# Fitting a nanobody to a DUF2849 protein

A protein surface that mixes small side chains, exposed backbone and scattered charges poses an awkward chemical problem. A binder has little greasy area to bury, and each polar group it covers must be repaid for the water it loses. The site here, on a DUF2849 domain-containing protein from Myxococcales, is such a surface, built from loops, short stretches of strand and a helix.

The target sequence: MARSRGTHFVITANRTDDGSAVYMRIDGSWAPRLREAWATASDAVRDAAVARARTQERVVCDPYSFKVVIGPEGPRATNVREQIRGVGPTSPLRRPDPALATRLSA

The starting nanobody, 123 residues long: QVQLVESGGGLVQAGGSLRLSCAASGRTSSILLMAWFRQAPGKEREFVAAVTVGGPTLYADSVKGRFTISRDNAKNTVFLQMNSLKPEDTAVYYCAAEAEGVRTDGDNDPDYWGQGTQVTVSS

Predicted structure:
């Protein structure tokens, strides 16, 4: 009956239009807050979800997964890099080319 | 609290097709994702495909383009359409589900599992 403690993962990326950190929801959309993220304990589901995110380059870029712990208010980052990334938006000074974004979103 | 029952397995020749079904019952409103895994003799169980309650589908590379997962939300049923079957696809296929609010320490797998259905692809 005893089993090792499960590890949970969320999928994150940067929004293509403003570079801000986002987190995959269970419906495949992207949330601005980690607490809204879908977390899975399955390594295989995690890897497949990252692969799916790579096909959404008009919306997000640089997708990857990272470990979280599940708290009473949802997923929470345990490493400093993801804690910092999750509380502050990336600067919006560099925006995607509107013509390219339009062509990719079509 | 969730029960999963697979059906649709059987014997088929290489190049053929089969459609697996998995019916969920019990507290199905808590289901967040349903998935198919398979285990061939002497091998570890491997992921095949999944669909979330929100609609996105996920596939292992080995089946992409040949297998399609779909669901019928009204019946809490998921399907796996398997086309262009190969002898390498021979395995026991298991339906699995992850559910909201169910957590087992040390569990890196989905929360609920069916009993499996045998698929045999002859050359």
């Amino acid at each position: 009956m005893a089993r090792s403690r499960g590890t949970h993962f969320v999928i994150t990326a940067n929004r293509t239009d403003d570079g801000s950190a986002v987190y995959m929801r269970i419906d495949g959309s992207w949330a601005p807050r980690l607490r809204e993220a879908w977390a899975t304990a399955s390594d295989a589901v995690r890897d497949a979800a990252v692969a799916r995110a790579r096909t959404q380059e008009r919306v997000v870029c640089d997708p990857y997964s990272f470990k979280v712990v599940i708290g009473p208010e949802g997923p929470r980052a345990t490493n400093v890099r993801e804690q910092i990334r999750g509380v502050g938006p990336t600067s919006p000074l560099r925006r995607p080319d509107p013509a390219l974004a339009t062509r990719l979103s079509a | 609290q969730v029960q999963l029952v697979e059906s649709g397995g059987g014997l088929v020749q290489a190049g053929g097709s089969l459609r697996l079904s998995c019916a969920a019952s019990g507290r199905t409103s808590s289901i967040l994702l349903m998935a198919w895994f398979r285990q061939a003799p002497g091998k570890e169980r491997e992921f095949v495909a999944a669909v979330t309650v929100g609609g996105p589908t996920l596939y292992a590379d080995s089946v992409k383009g040949r297998f399609t997962i779909s669901r019928d939300n009204a019946k809490n049923t998921v399907f796996l359409q398997m086309n262009s079957l190969k002898p390498e696809d021979t395995a026991v296929y298991y339906c699995a589900a992850e559910a909201e609010g169910v957590r087992t320490d040390g569990d890196n797998d989905p929360d609920y599992w069916g009993q499996g259905t045998q698929v045999t692809v002859s050359s």

All structures and effects described here were computed, with outcomes judged from the modelled interface and none measured. Residues are numbered sequentially along each chain, without an antibody numbering scheme. Each variant was built on the best design so far, the incumbent, and compared with it. The starting nanobody could not be placed on the target with confidence.

## CDR2 and the base of CDR3

As a result of Pro56→Lys in the binder's CDR2, predicted affinity was lost. The change replaced a rigid ring with a long, positively charged side chain. Neither version had a trustworthy pose, so no contact explains the loss.

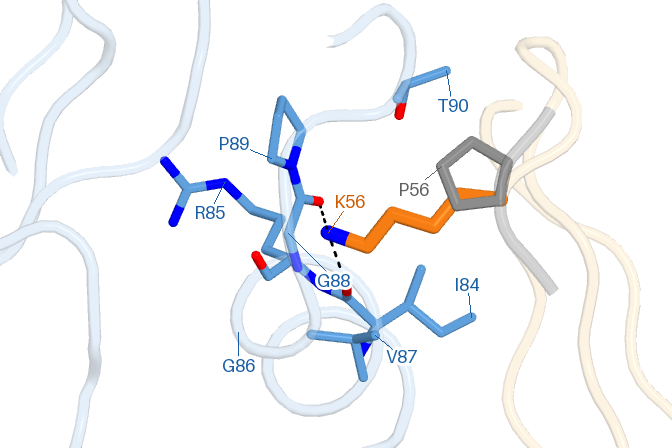
Pro56→Lys near target Ile84 to Thr90, with the old binder laid onto the new pose and, as in all close-ups, the old side chain gray, the new one orange and target residues blue. Here and below, any dashes link polar atoms that lie close in one sampled model; only those that persist from model to model count as bonds in the text.

Honestly, the Glu98→Asp variant looked like a step backward in the prediction. This change, early in CDR3, kept the negative charge but shortened its reach by one carbon. The pose remained uncertain, and the starting sequence stayed the incumbent.

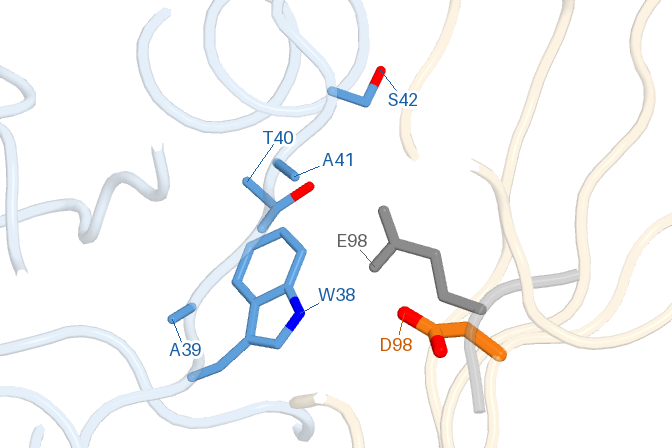
Glu98→Asp with target Trp38 to Ser42.

## CDR3 from position 104 to 108

For predicted binding to the target, Asn108→Gly was hugely beneficial. The complex now settled into a credible pose, with the backbone of binder Gly108 hydrogen-bonded to the backbone of target Asp43. Glycine can adopt backbone angles that most residues find costly, and its lack of a side chain permits close approach. Either property may have let the main chains meet. This variant became the incumbent.

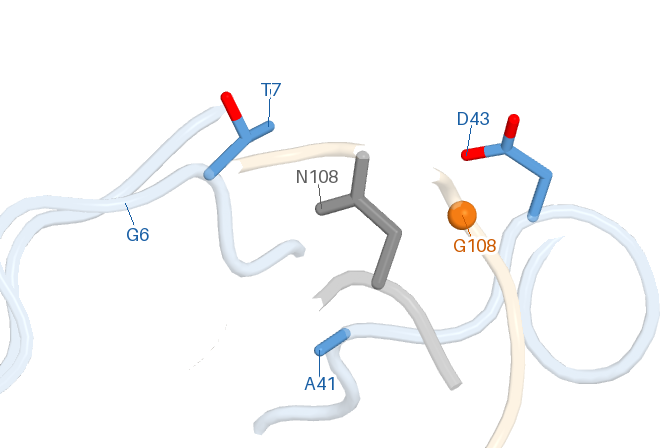
Asn108→Gly with target Gly6, Thr7, Ala41 and Asp43.

The modelled affinity conferred by Gly106→Phe/Gly108→Glu trailed far behind the incumbent's. Binder Gly106 had brushed target Thr7 while Gly108 made its backbone bond, but with both replaced, no reliable pose remained. Crowding, or repulsion between the new glutamate and target Asp43, could be responsible, though the two changes cannot be separated here.

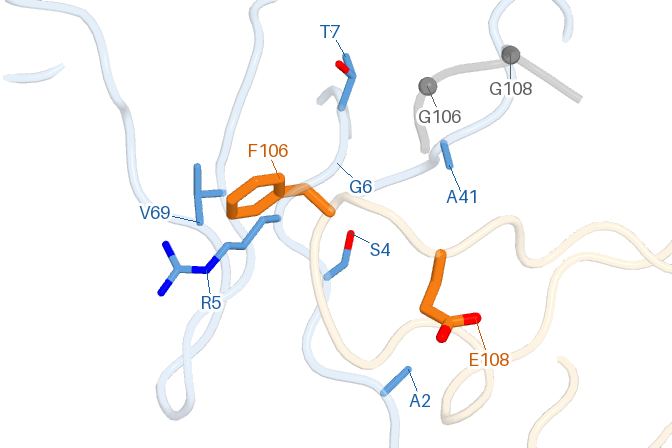
Gly106→Phe/Gly108→Glu laid onto the earlier design's pose, with target residues including Gly6, Thr7 and Ala41.

With Thr104→Asp engineered into CDR3, the target was predicted to find the nanobody a looser partner. The threonine had grazed target Ser4 and Gly6, whereas the aspartate made no lasting contact. Those touches were faint, so the cost may instead have come from adding another acid beside binder Asp105.

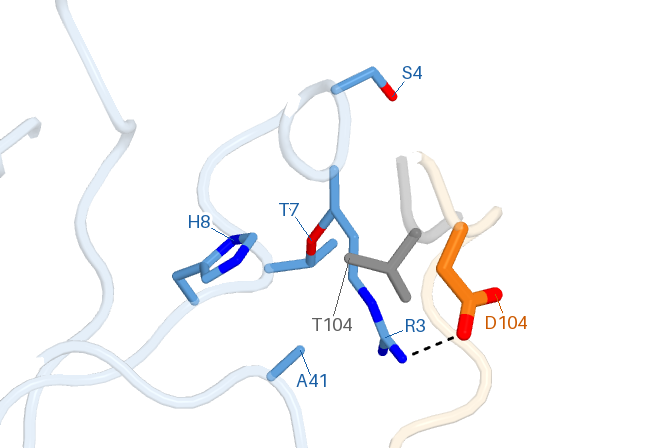
Thr104→Asp with target Arg3, Ser4, Thr7, His8 and Ala41.

## CDR2 at Ile26 and the middle of CDR3

As a result of Val53→Lys in CDR2, computed affinity fell. The valine had rested against target Ile26, and the lysine only skimmed it. A compact, branched hydrocarbon is a natural neighbor for isoleucine, while lysine's charged tip prefers water, which probably weakened this hydrophobic contact.

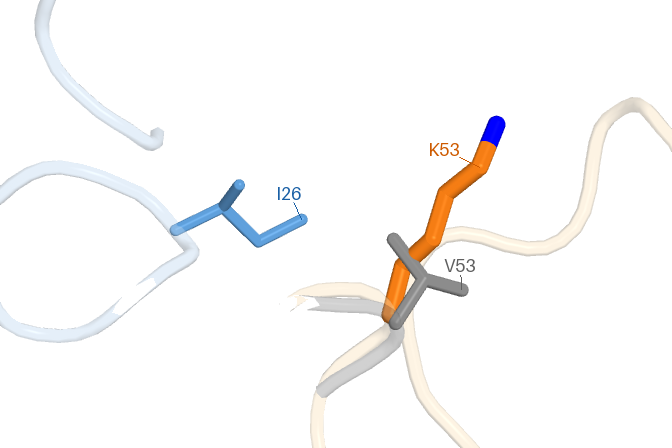
Val53→Lys with target Ile26.

The Asp105→Gly variant looked like an improvement in the model. Neither residue at this CDR3 position held a consistent contact with the target, so the contacts do not explain the gain. Removing a charge or freeing the loop may have helped indirectly. The change joined Gly108 in the incumbent.

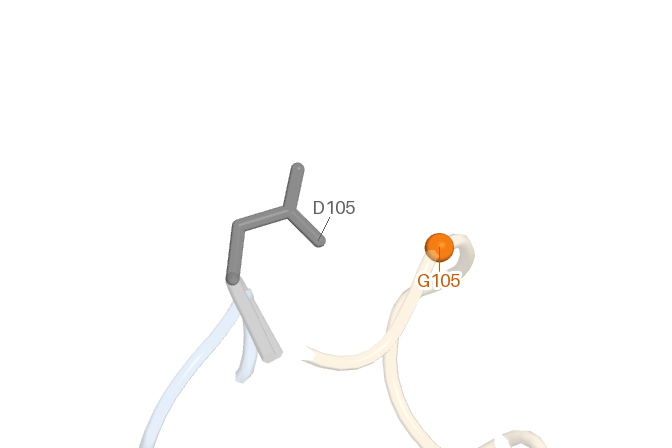
Asp105→Gly, with the old binder laid onto the new pose and no target residue near enough to draw.

For predicted binding, Gly54→Trp/Pro56→Glu in CDR2 was severely harmful. Binder Gly54 had lightly touched target Ile26 and Asp27, and Pro56 had lain against both. After the changes, the nanobody could no longer be placed reliably. Tryptophan may have been too bulky, and glutamate may have been repelled by target Asp27, but neither was tried alone.

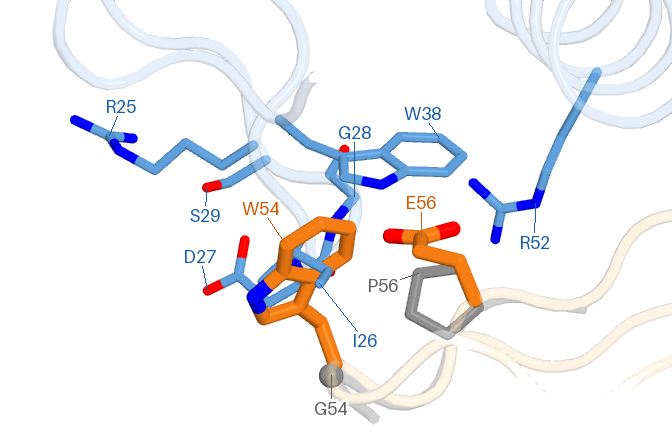
Gly54→Trp/Pro56→Glu laid onto the earlier design's pose, with target Arg25 to Ser29, Trp38 and Arg52.

## The edges of CDR2 and CDR3

The predicted affinity conferred by Asp109→Gly fell short of the incumbent's. The aspartate had just reached target Ala41. The glycine grazed both Ala41 and Ser42, and binder Leu33 gained a contact with target Trp38, so lost contacts do not account for the result. A second glycine directly after Gly108 may have left this part of CDR3 too floppy.

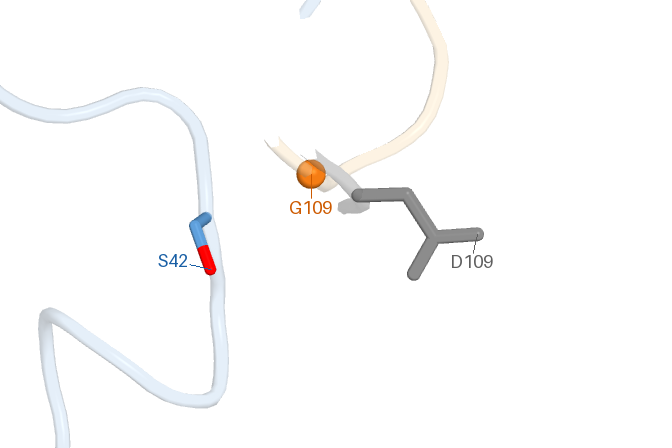
Asp109→Gly with target Ser42.

Given Thr57→Ser/Thr104→Gln, the target was expected to find the nanobody an essentially unchanged partner. Binder position 57 hydrogen-bonded to target Arg52 through its backbone, which serine did just as threonine had. Position 104 by now had no regular contact with the target, and glutamine added none. The incumbent kept both threonines.

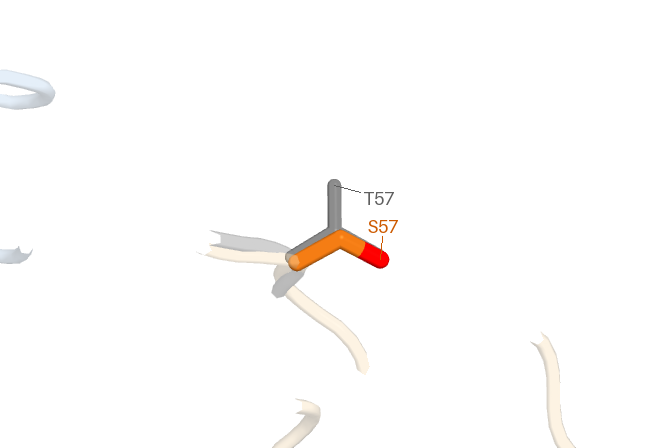
Thr57→Ser, with no target residue near enough to draw.

As a result of Arg103→Glu in CDR3, predicted affinity was neither gained nor lost. The arginine had no persistent partner on the target, while the glutamate settled against target Arg5. Opposite charges look attractive, but a contact near the end of a chain, probably mobile and exposed to water, may be worth little. The change was not kept.

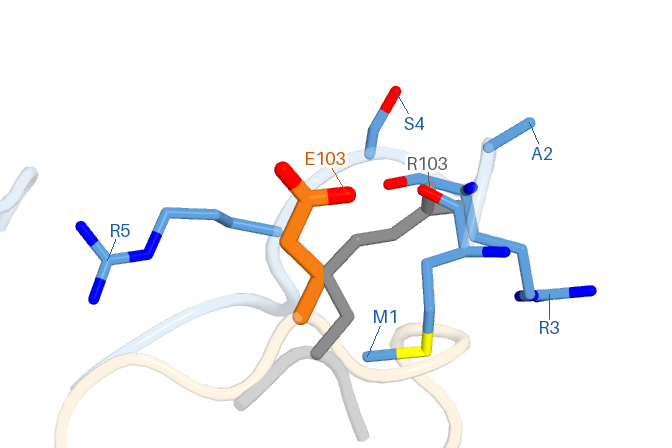
Arg103→Glu with target Met1 to Arg5.

The Tyr59→Gly variant looked like a wash in the prediction. Removing this CDR2 ring ended a faint touch on target Ala48, and the backbone hydrogen bond from binder Thr57 to target Arg52 disappeared too. Neither contact appears to have been essential in this design, and the incumbent stood.

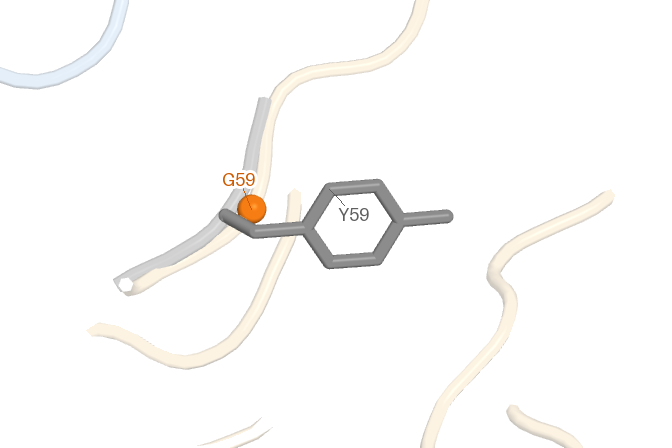
Tyr59→Gly, with no target residue near enough to draw.

## CDR3 and the framework along the helix

For modelled binding, Thr104→Tyr/Gly108→Gln was very damaging. Binder Tyr104 found target Ile70, but Gln108 lost the backbone bond to target Asp43, and the pose shifted. Binder Leu33 gained a contact with target Trp38 and binder Phe47 with target Val45, while framework Phe37 came away from target Ala44.

The new hydrophobic contacts evidently did not compensate. The tyrosine may share the blame, but asparagine, glutamate and glutamine at 108 had now all appeared in designs that fared far worse than their glycine counterparts.

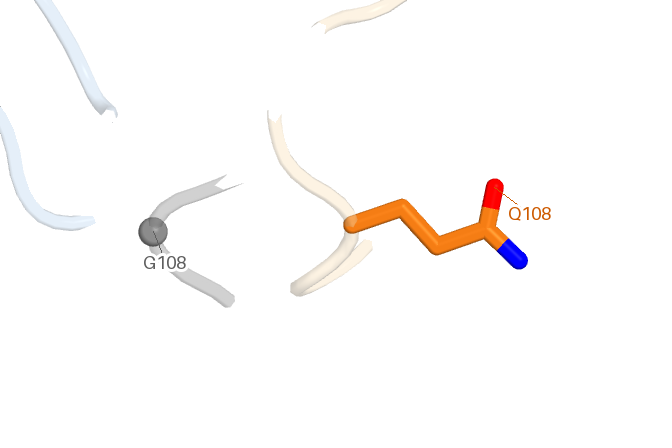
Gly108→Gln, with the old binder laid onto the new pose and no target residue near enough to draw.

## The surroundings of Trp38 and Ala41

The predicted affinity conferred by Pro56→Leu/Asp109→Glu exceeded the incumbent's. Where binder Pro56 had met target Ile26 and Asp27, leucine lay across Asp27, Gly28, Trp38 and Arg52. Its longer hydrocarbon suited the indole ring and the nonpolar stem of the arginine. Binder Glu109 kept the aspartate's charge and its light touch on target Ala41. Both changes were carried forward, with the credit unresolved.

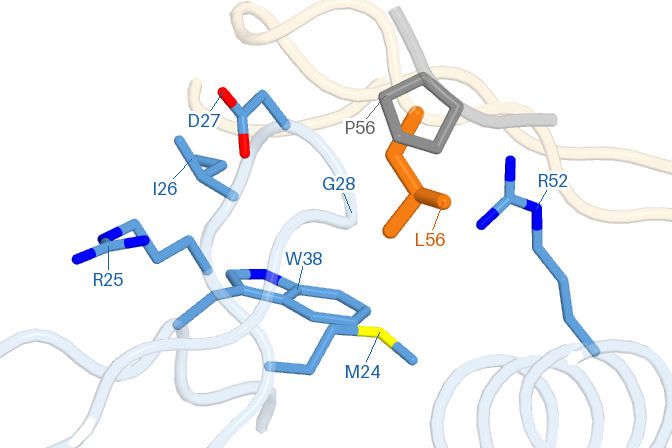
Pro56→Leu with target Met24 to Gly28, Trp38 and Arg52.

With Leu56→Ala engineered in, the target was predicted to find the nanobody about as tight a partner as before. Alanine retained only the contact with target Asp27, while binder Leu33 picked up target Trp38. Leucine's wider reach was therefore dispensable, perhaps because Leu33 compensated. The preceding gain may have come from removing proline, from Glu109, or from both. Leucine stayed in the incumbent.

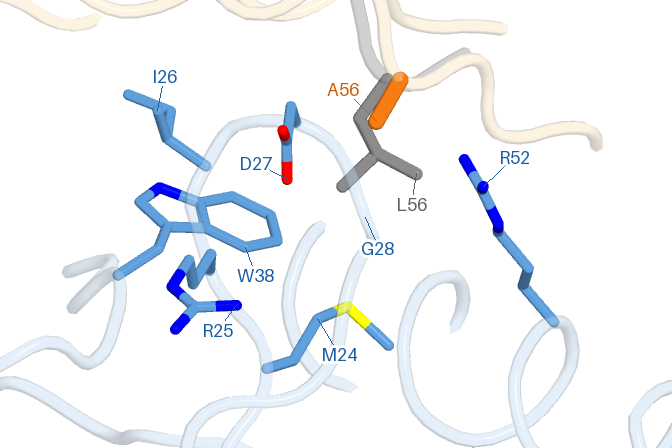
Leu56→Ala with target Met24 to Gly28, Trp38 and Arg52.

As a result of Gly106→Arg in CDR3, computed affinity hardly moved. The glycine's slight contacts with target Gly6 and Thr7 vanished, the arginine found no stable partner, and binder Arg103 came to rest on target Ala41. The change was not kept, but it showed that position 106 could accept a large side chain. That points toward Glu108 in the earlier Gly106→Phe/Gly108→Glu loss, although phenylalanine could behave differently from arginine.

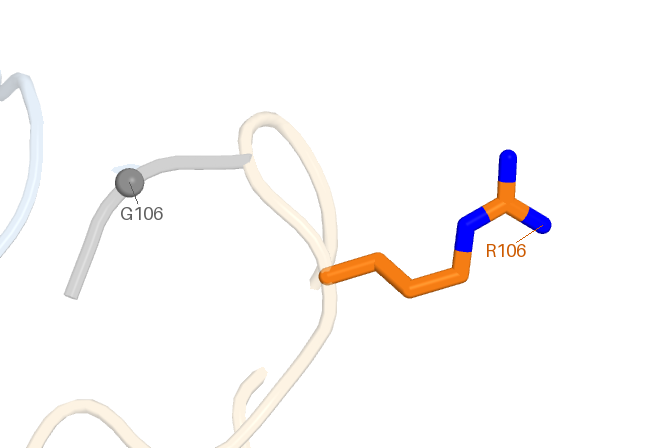
Gly106→Arg, with the old binder laid onto the new pose and no target residue near enough to draw.

## What the target wants

The best design carried Pro56→Leu/Asp105→Gly/Asn108→Gly/Asp109→Glu. It had a confidently modelled interface and was predicted to bind far better than the starting nanobody.

Its sequence: QVQLVESGGGLVQAGGSLRLSCAASGRTSSILLMAWFRQAPGKEREFVAAVTVGGLTLYADSVKGRFTISRDNAKNTVFLQMNSLKPEDTAVYYCAAEAEGVRTGGDGEPDYWGQGTQVTVSS

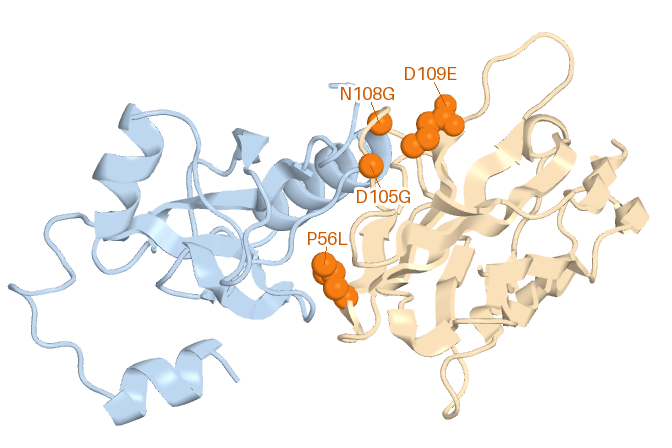
The final complex, with the target pale blue, the binder pale orange and side chains that differ from the start shown as orange spheres.

Above all, the predictions favor glycine at binder position 108, where the backbone pairs with target Asp43. Nearby, binder Glu98 hydrogen-bonds to target Thr40 and the backbone of Ala41, and binder Pro110 rests on target Ser42. Glutamate's length may matter at 98, although aspartate was tried only before a pose emerged. Glycine is preferred to aspartate at 105, while an acidic residue looks better than glycine at 109.

The modelled interface also relies on nonpolar surfaces. Binder Leu32, Thr52 and Val53 gather around target Ile26, with Thr52 also bonding to its backbone and touching target Trp38. Binder Leu33, Phe37, Phe47 and Leu58 cover the target helix at Ala44, Val45, Ala48, Ala49 and Arg52. Of these binder residues only Val53 was varied, so the case for the others rests on the structure alone. At 56, leucine and alanine serve about equally.

The predictions argue against lysine at 53, aspartate at 104 and the polar side chains tried at 108. With less certainty, they also disfavor charge at 56 and bulk at 54. Positions 57, 59, 103 and 106 tolerated the changes noted above, and extra contacts at the rim brought little on their own. The favored binder keeps a hydrophobic contact with Ile26 and brings its CDR3 backbone close to Asp43.